Q: The target is TusB, a sulfurtransferase complex subunit from Marinospirillum: MASLHQLNAQHKLANCLKLLAKTDSLVLIEAAVALAVQADFLQQLPQGVSVFALSSDLQARGLLNNCSPAIQPLSDAEWVAASLEADRVCSW

The starting binder is an antibody Fv, with heavy (HC) and light (LC) chains each numbered sequentially: VH: EVQLVESGGGLVQPGGSLRLSCAASGFTISDYSMHWVRQAPGKGLEWVAYIHGKIGLTYYADSVKGRFTISADTSKNTAYLQMNSLRAEDTAVYYCARKNKKGPPFSFPFAYWGQGTLVTVSS VL: DIQMTQSPSSLSASVGDRVTITCRASQSINDQLAWYQQKPGKAPKLLIYSADTLQSGVPSRFSGSRSGTDFTLTISSLQPEDFATYYCQQTYNFRPLTFGQGTKVEIK

A model of the two together, with the target as the first chain:
């Protein structure tokens, strides 16, 4: 079972990490997109977890150009596609 | 079980058009993403196009962008590749493919392939 | 675009040999790597996904491993039906998907 975790605030990351499995994916939305520009963020994740960030939220906060190259910005349509492909969506 | 059957290949002159079909059975196409992958004679595999079966999101390889259009008809459970302005370098066997259901979003290890349909672009 | 570089481009081996094929990604792709086998006139067959997970129905003599951006397909004891061309594919970046150029395994 592969879950898509949606994280909307930085302070929720610690609890999200307790449930984030290697086969899961993480989408950063709203204020949590600030994690996408932090140097040590990806090191906190289980190996193999795919990380995305919503492009519209990155752009609204002026962060799109500073997003880590290891994190793929998603359009709104791509976010919908990812949610439909997951076995389960976990909102934080 | 899961089957993919391509059709519509053939001989066409440069600048011509051809439409390929990928008839799916054993699953509902709107629940998956469908892909076209091609292989020129004696050469390797090249991804061509992607469509999300439910929302219709599409992407294309740069080599075909603007000339090829991928589409899906959920009522017929079939994906299509409309190929326009064909060139000699488009000569290939065209496969449709679908991922296994495992892994992160947009990870496409292709567990299911059709038999392929040959497109020859020649004067 | 993520380039996938396979080596060698071809190799000759005998039945019973241990065969290794390497694929290098031009950037980090996590474990997002698939291996395919293709015989002449046939569609590719998925062997391994997520770098080291065997696809259902694939013999256990096939295995995959990862070291950084280097990925290895191993056939522990080559069988007559294993003479084929092998491709790697990164499954990390979907715009575009990319394959290695192939490794042909031939009978010695």
């Amino acid at each position: 079972m592969a879950s898509l975790h949606q994280l909307n605030a930085q302070h929720k990351l610690a609890n999200c990490l307790k449930l984030l499995a290697k086969t899961d994916s993480l989408v950063l939305i709203e204020a949590a997109v600030a994690l996408a520009v932090q140097a040590d963020f990806l090191q906190q994740l289980p190996q193999g977890v795919s990380v995305f960030a919503l492009s519209s939220d990155l752009q609204a906060r002026g962060l799109l150009n500073n997003c880590s190259p290891a994190i793929q910005p998603l359009s709104d349509a791509e976010w919908v596609a990812a949610s439909l492909e997951a076995d389960r969506v976990c909102s934080w | 079980e899961v089957q993919l059957v391509e059709s519509g290949g053939g001989l066409v002159q440069p600048g011509g058009s051809l439409r390929l079909s990928c008839a799916a059975s054993g699953f509902t196409i709107s629940d998956y993403s469908m892909h076209w992958v091609r292989q020129a004679p004696g050469k390797g595999l090249e991804w061509v196009a992607y469509i999300h079966g439910k929302i219709g999101l599409t992407y294309y390889a740069d080599s075909v962008k603007g000339r090829f259009t991928i589409s899906a008809d959920t009522s017929k459970n079939t994906a299509y590749l409309q190929m326009n302005s064909l060139r000699a370098e488009d000569t290939a066997v065209y496969y449709c493919a679908r991922k296994n259901k495992k892994g992160p979003p947009f990870s496409f290890p292709f567990a299911y392939w059709g038999q392929g349909t040959l497109v020859t672009v020649s004067s | 675009d993520i380039q996938m570089t396979q080596s060698p481009s071809s190799l000759s081996a005998s039945v019973g040999d241990r065969v290794t094929i390497t694929c290098r990604a031009s950037q980090s792709i996590n474990d997002q790597l698939a291996w395919y086998q293709q015989k002449p006139g046939k569609a590719p067959k998925l062997l391994i996904y997520s770098a080291d997970t065997l696809q259902s129905g694939v013999p256990s003599r096939f295995s995959g491993s990862r070291s950084g951006t280097d990925f290895t397909l191993t056939i522990s004891s080559l069988q007559p039906e294993d003479f084929a061309t092998y491709y790697c594919q990164q499954t990390y970046n979907f715009r575009p998907l990319t394959f290695g150029q192939g490794t042909k395994v031939e009978i010695k």

How does it sit?

A: All structures and outcomes here are model predictions, not measurements. HC CDR-H2 lies along the target's helix at A77 to E85, while HC P105 and F106 fit between that helix and the neighbouring strands. Target E78 hydrogen-bonds to HC Y59 and forms a salt bridge with LC R95.

Q: Does HC F106W/LC N30W/LC F94G reduce predicted binding?

A: Yes, sharply. The bulkier HC W106 loses contact with target A81, A82 and E85, and the pose shifts. LC G94 has no ring to cover target Q72 and E78, and LC W30's new contact with target L42 apparently cannot compensate.

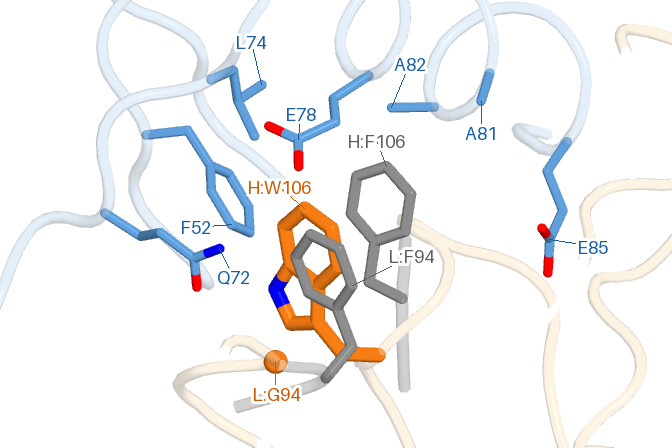
HC F106W and LC F94G near target F52, Q72 and E78, with old side chains gray, new ones orange and target residues blue. The close-ups each come from a single predicted structure, whose polar contacts are dashed; the text follows the consensus of the predictions, so the two can differ.

Q: Is HC P105Q/LC F94N/LC R95Q expected to retain less affinity than the working design?

A: Yes, less. HC Q105 leaves target S25, F52 and A82 for E78, LC N94 loses the ring's packing, and LC Q95 gives up the salt bridge. Polar replacements probably suit this largely nonpolar patch poorly.

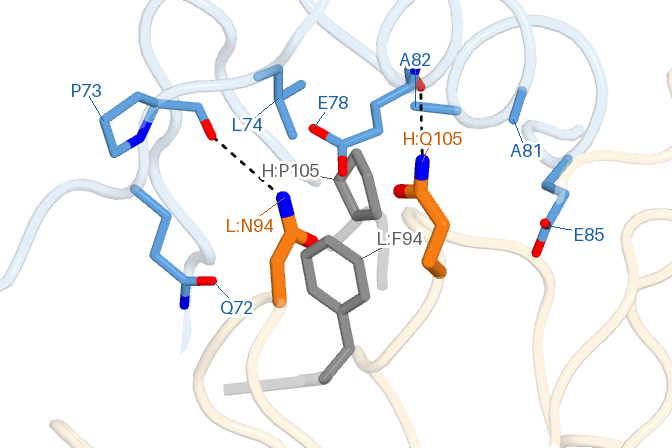
HC P105Q and LC F94N near target Q72 and E78, with the old binder laid onto the new pose.

Q: Is the interaction likely to be reinforced by HC Y59S/HC P104L/LC F94Y?

A: No, likely badly undermined. HC S59 is too short to reach target E78, although LC Y94 now hydrogen-bonds to it. HC L104 moves from target S50 to F52 and A82, perhaps disturbing HC F106, which loses target L74 and A81.

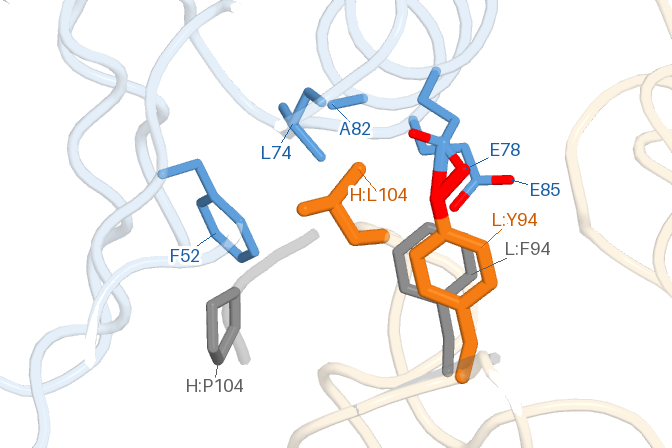
HC P104L and LC F94Y near target F52, E78 and A82, with the old binder laid onto the new pose.

Q: Would HC S33M/HC F108N/LC F94Y likely compromise the hold?

A: Yes, probably. HC M33 cannot keep serine's hydrogen bond to target E85, and HC N108 loses a faint contact there. LC Y94 bonds to target E78 while HC Y59 lets go, so the tyrosines may compete.

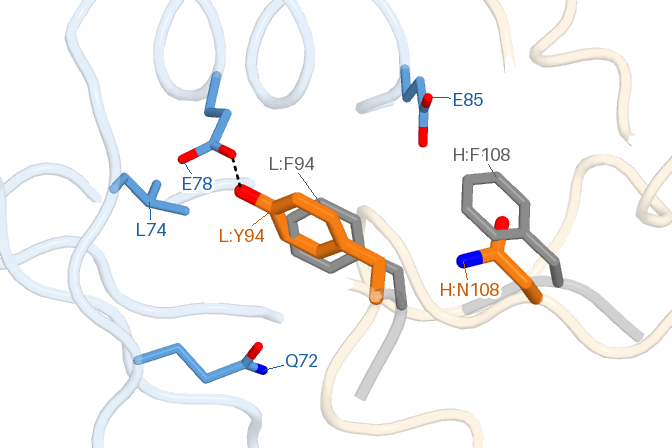
LC F94Y and HC F108N with target Q72, L74, E78 and E85.

Q: Does HC Y50F/HC Y59A/LC F94L reduce predicted binding?

A: Yes, greatly. HC F50 no longer brushes target E85, and neither HC A59 nor LC L94 keeps a steady contact. Stripping both rings from around target E78 is a plausible cause.

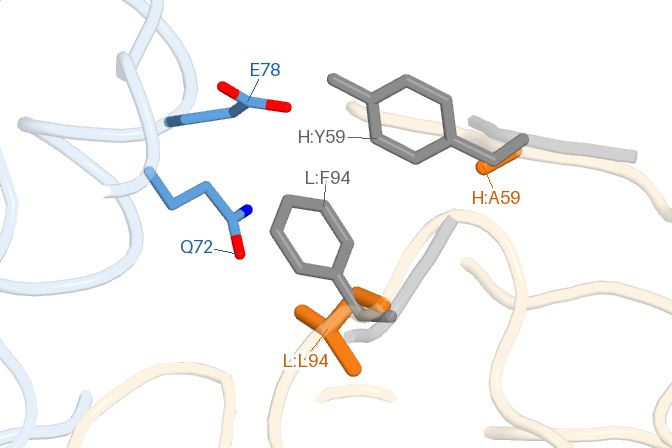
LC F94L and HC Y59A with target Q72 and E78.

Q: Is HC K102G/HC F108Y/LC Y92F predicted to retain less affinity?

A: No, it holds more and becomes the working design. LC F92 trades a hydrogen bond to target A70's backbone for packing against A70 and Q72, plus a backbone bond to Q72. That closer fit may help, though no substitution is isolated. HC 102 stays off the target, and HC 108 still just grazes target E85.

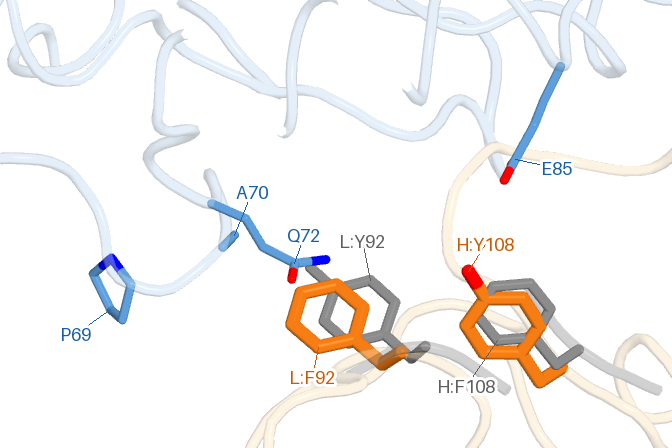
LC Y92F and HC F108Y with target P69, A70, Q72 and E85.

Q: Is the interaction likely to be reinforced by HC H52F/HC K99R/HC G103L?

A: Yes, likely reinforced, and all three carry forward. HC F52 gives up histidine's bond to target E85 but covers L84 as well as A81, a natural surface for a nonpolar ring. HC R99 now rests against target E85, and HC Y108 hydrogen-bonds to it. HC L103 only skims target A2.

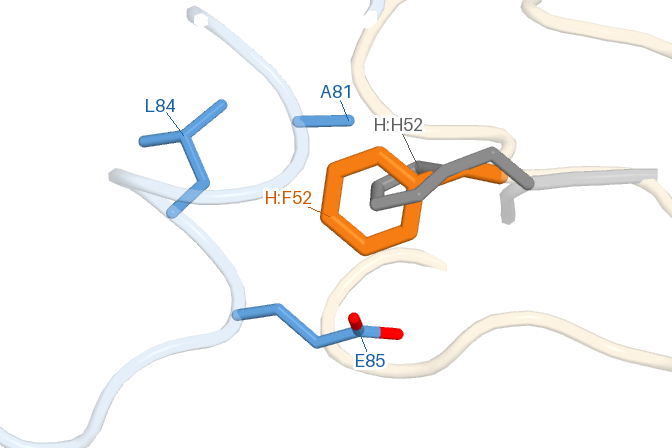
HC H52F with target A81, L84 and E85.

Q: Would HC G102V/HC P104I/LC Q32W likely compromise the hold?

A: Yes, probably. LC W32 keeps the bond to target S50 and adds packing there and at G48, while HC V102 and I104 contribute little contact. Replacing glycine and proline may reshape CDR-H3, since HC F106 loses its contacts with target A81 and E85.

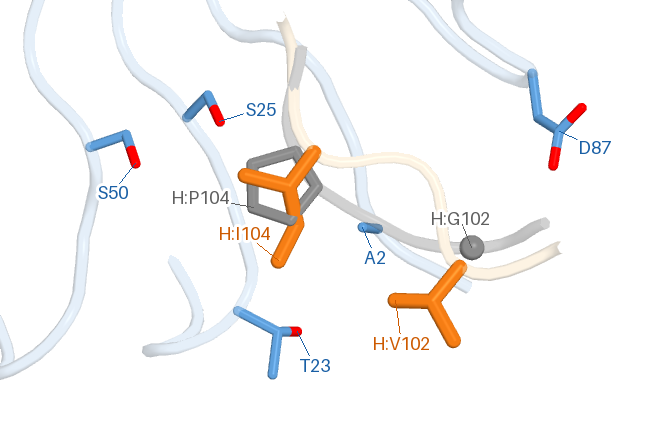
HC P104I and G102V with target A2, T23, S25, S50 and D87.

Q: Does HC K54W/HC I55L/HC R99Y reduce predicted binding?

A: Yes, it reduces it. HC W54 keeps target L84 and HC L55 spreads onto it, possibly crowding out HC F52, which loses that contact. HC Y99 hydrogen-bonds to target E85 but lacks arginine's complementary charge.

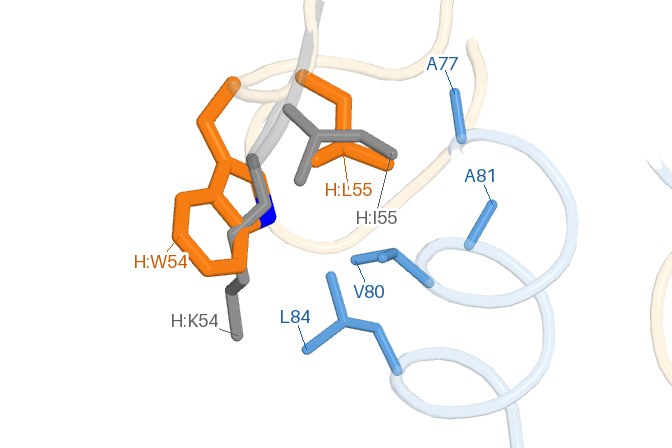
HC I55L and K54W with target A77, V80, A81 and L84.

Q: Is HC I55H/HC P105I/LC R95N expected to retain less affinity?

A: No, about the same, and the working design stays. HC H55 adds target A77, and HC I105 extends from target A82 to S25, F52 and A86. These gains may offset LC N95's loss of the salt bridge to target E78.

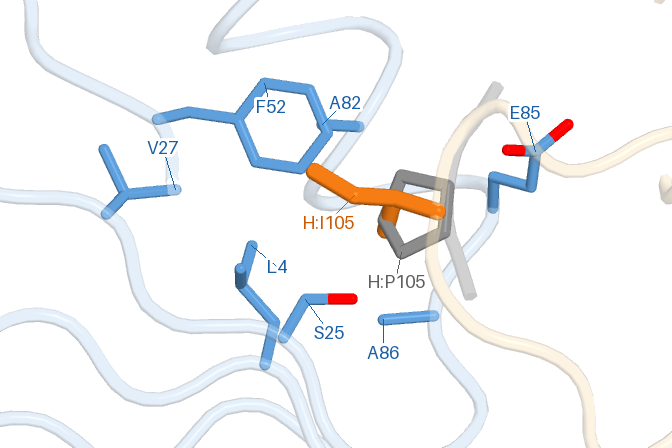
HC P105I with target S25, F52, A82 and A86.

Q: Is the interaction likely to be reinforced by HC M34I/HC K101D/LC P96S?

A: Yes, likely reinforced, making this the working design. None of these positions steadily touches the target before or after, so any effect is presumably indirect, perhaps through loop shape. HC P105 gains target A86, LC F94 gains L74, and LC R95 regains its bond to P73's backbone.

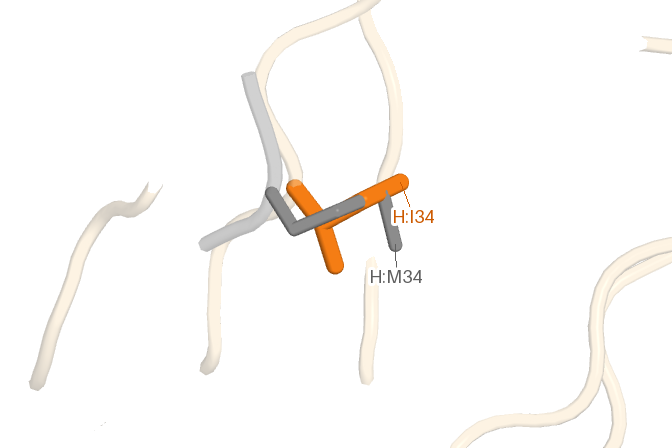
HC M34I, with no target residue close enough to draw.

Q: Would HC S33H/HC P104N/LC N93Y likely compromise the hold?

A: Yes, probably. HC H33 goes from serine's faint contact to a hydrogen bond with target E85, but HC R99 and Y108 lose theirs, suggesting competition. HC N104 adds bonds to target S25 and S50, while LC 93 remains marginal.

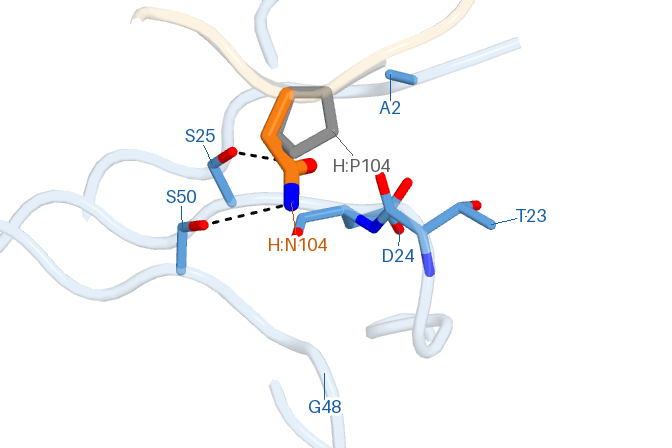
HC P104N with target T23, S25 and S50.

Q: Does HC S33K/HC P104Q/LC F92I reduce predicted binding?

A: Yes, it reduces it. HC K33 forms a salt bridge with target E85, and HC Q104 bonds to D24, G48 and S50. Yet HC Y108 again loses target E85, and LC I92 lacks the ring's packing against A70 and Q72. Those losses appear to outweigh the new polar contacts.

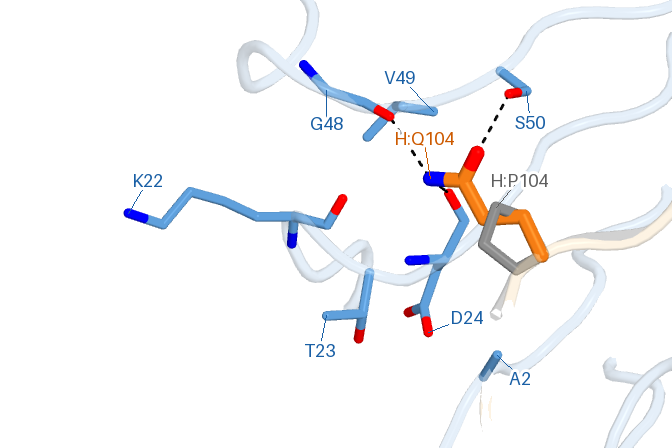
HC P104Q with target T23, D24, G48 and S50.

Q: Is HC F52A/HC P105G/LC F94Y predicted to retain less affinity?

A: Yes, far less. HC A52 abandons target A81 and L84, and HC G105 loses proline's fit against A82 and A86. LC Y94 adds target F52 and a bond to E78, seemingly too little to replace that nonpolar contact.

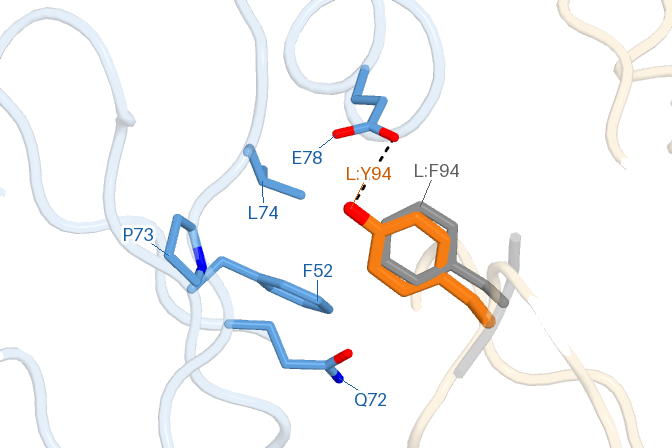
LC F94Y with target F52, Q72, L74 and E78.

Q: Is the interaction likely to be reinforced by HC I55R/LC F92H/LC R95Q?

A: No, likely severely undermined. HC R55 leaves target V80 and A81 for L84, a poor match for a charged group. LC Q95 swaps the salt bridge with target E78 for a hydrogen bond and releases P73. LC H92 keeps its contacts and adds a bond to target P69, so it seems the least suspect.

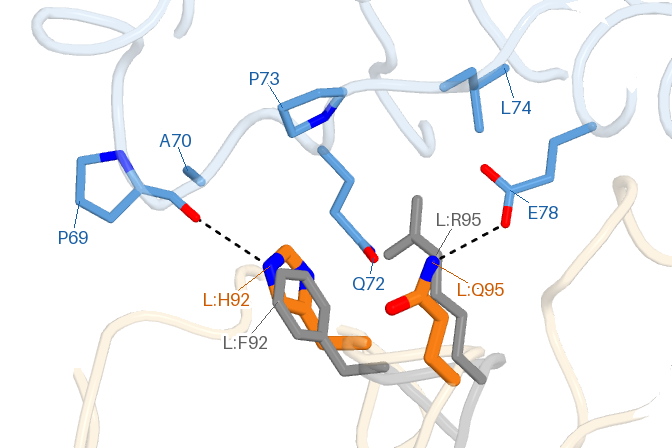
LC F92H and R95Q with target P69, Q72, P73 and E78.

Q: Would HC G102P/HC Y108T/LC F94D likely compromise the hold?

A: Yes, probably drastically. No reliable pose emerges, so new contacts are unknown. HC P102 could constrain the loop, HC T108 removes the tyrosine that bonded to target E85, and LC D94 could repel target E78.

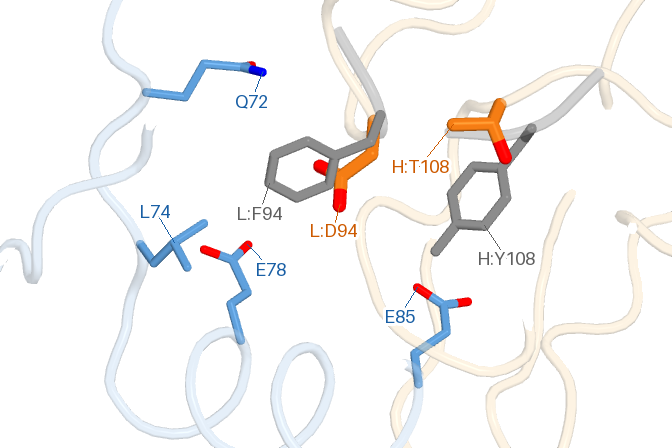
LC F94D and HC Y108T near target Q72, E78 and E85, with the variant laid onto the earlier design's pose.

Q: Which design comes out best?

A: The one carrying HC M34I/H52F/K99R/K101D/K102G/G103L/F108Y and LC Y92F/P96S. It is predicted to bind far better than the start, with a confidently modelled interface: VH: EVQLVESGGGLVQPGGSLRLSCAASGFTISDYSIHWVRQAPGKGLEWVAYIFGKIGLTYYADSVKGRFTISADTSKNTAYLQMNSLRAEDTAVYYCARRNDGLPPFSYPFAYWGQGTLVTVSS VL: DIQMTQSPSSLSASVGDRVTITCRASQSINDQLAWYQQKPGKAPKLLIYSADTLQSGVPSRFSGSRSGTDFTLTISSLQPEDFATYYCQQTFNFRSLTFGQGTKVEIK

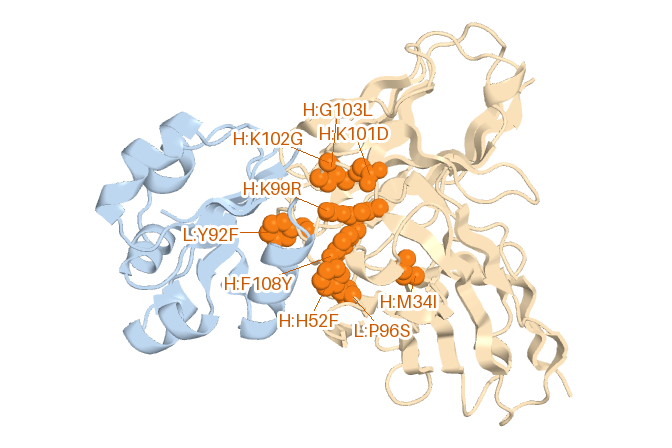
The final complex, with the target pale blue, the binder pale orange and side chains changed from the start as orange spheres.

Q: What does this target want from a binder?

A: Substitutions came in groups, so individual roles are inferred. The predictions favor nonpolar cover over target V80, A81, A82 and L84, supplied by HC F52, I55, P105 and F106, with rings at LC 92 and 94 against target Q72. Target E78 suits HC Y59 and LC R95, though one candidate holds level without that salt bridge. Target E85 suits HC R99 and Y108.

They disfavor shrinking HC 52 or 59, enlarging HC 33 or 106, and placing arginine at HC 55. Every candidate replacing HC P104 or LC F94 fares worse, and extra hydrogen bonds are best avoided where they cost existing packing.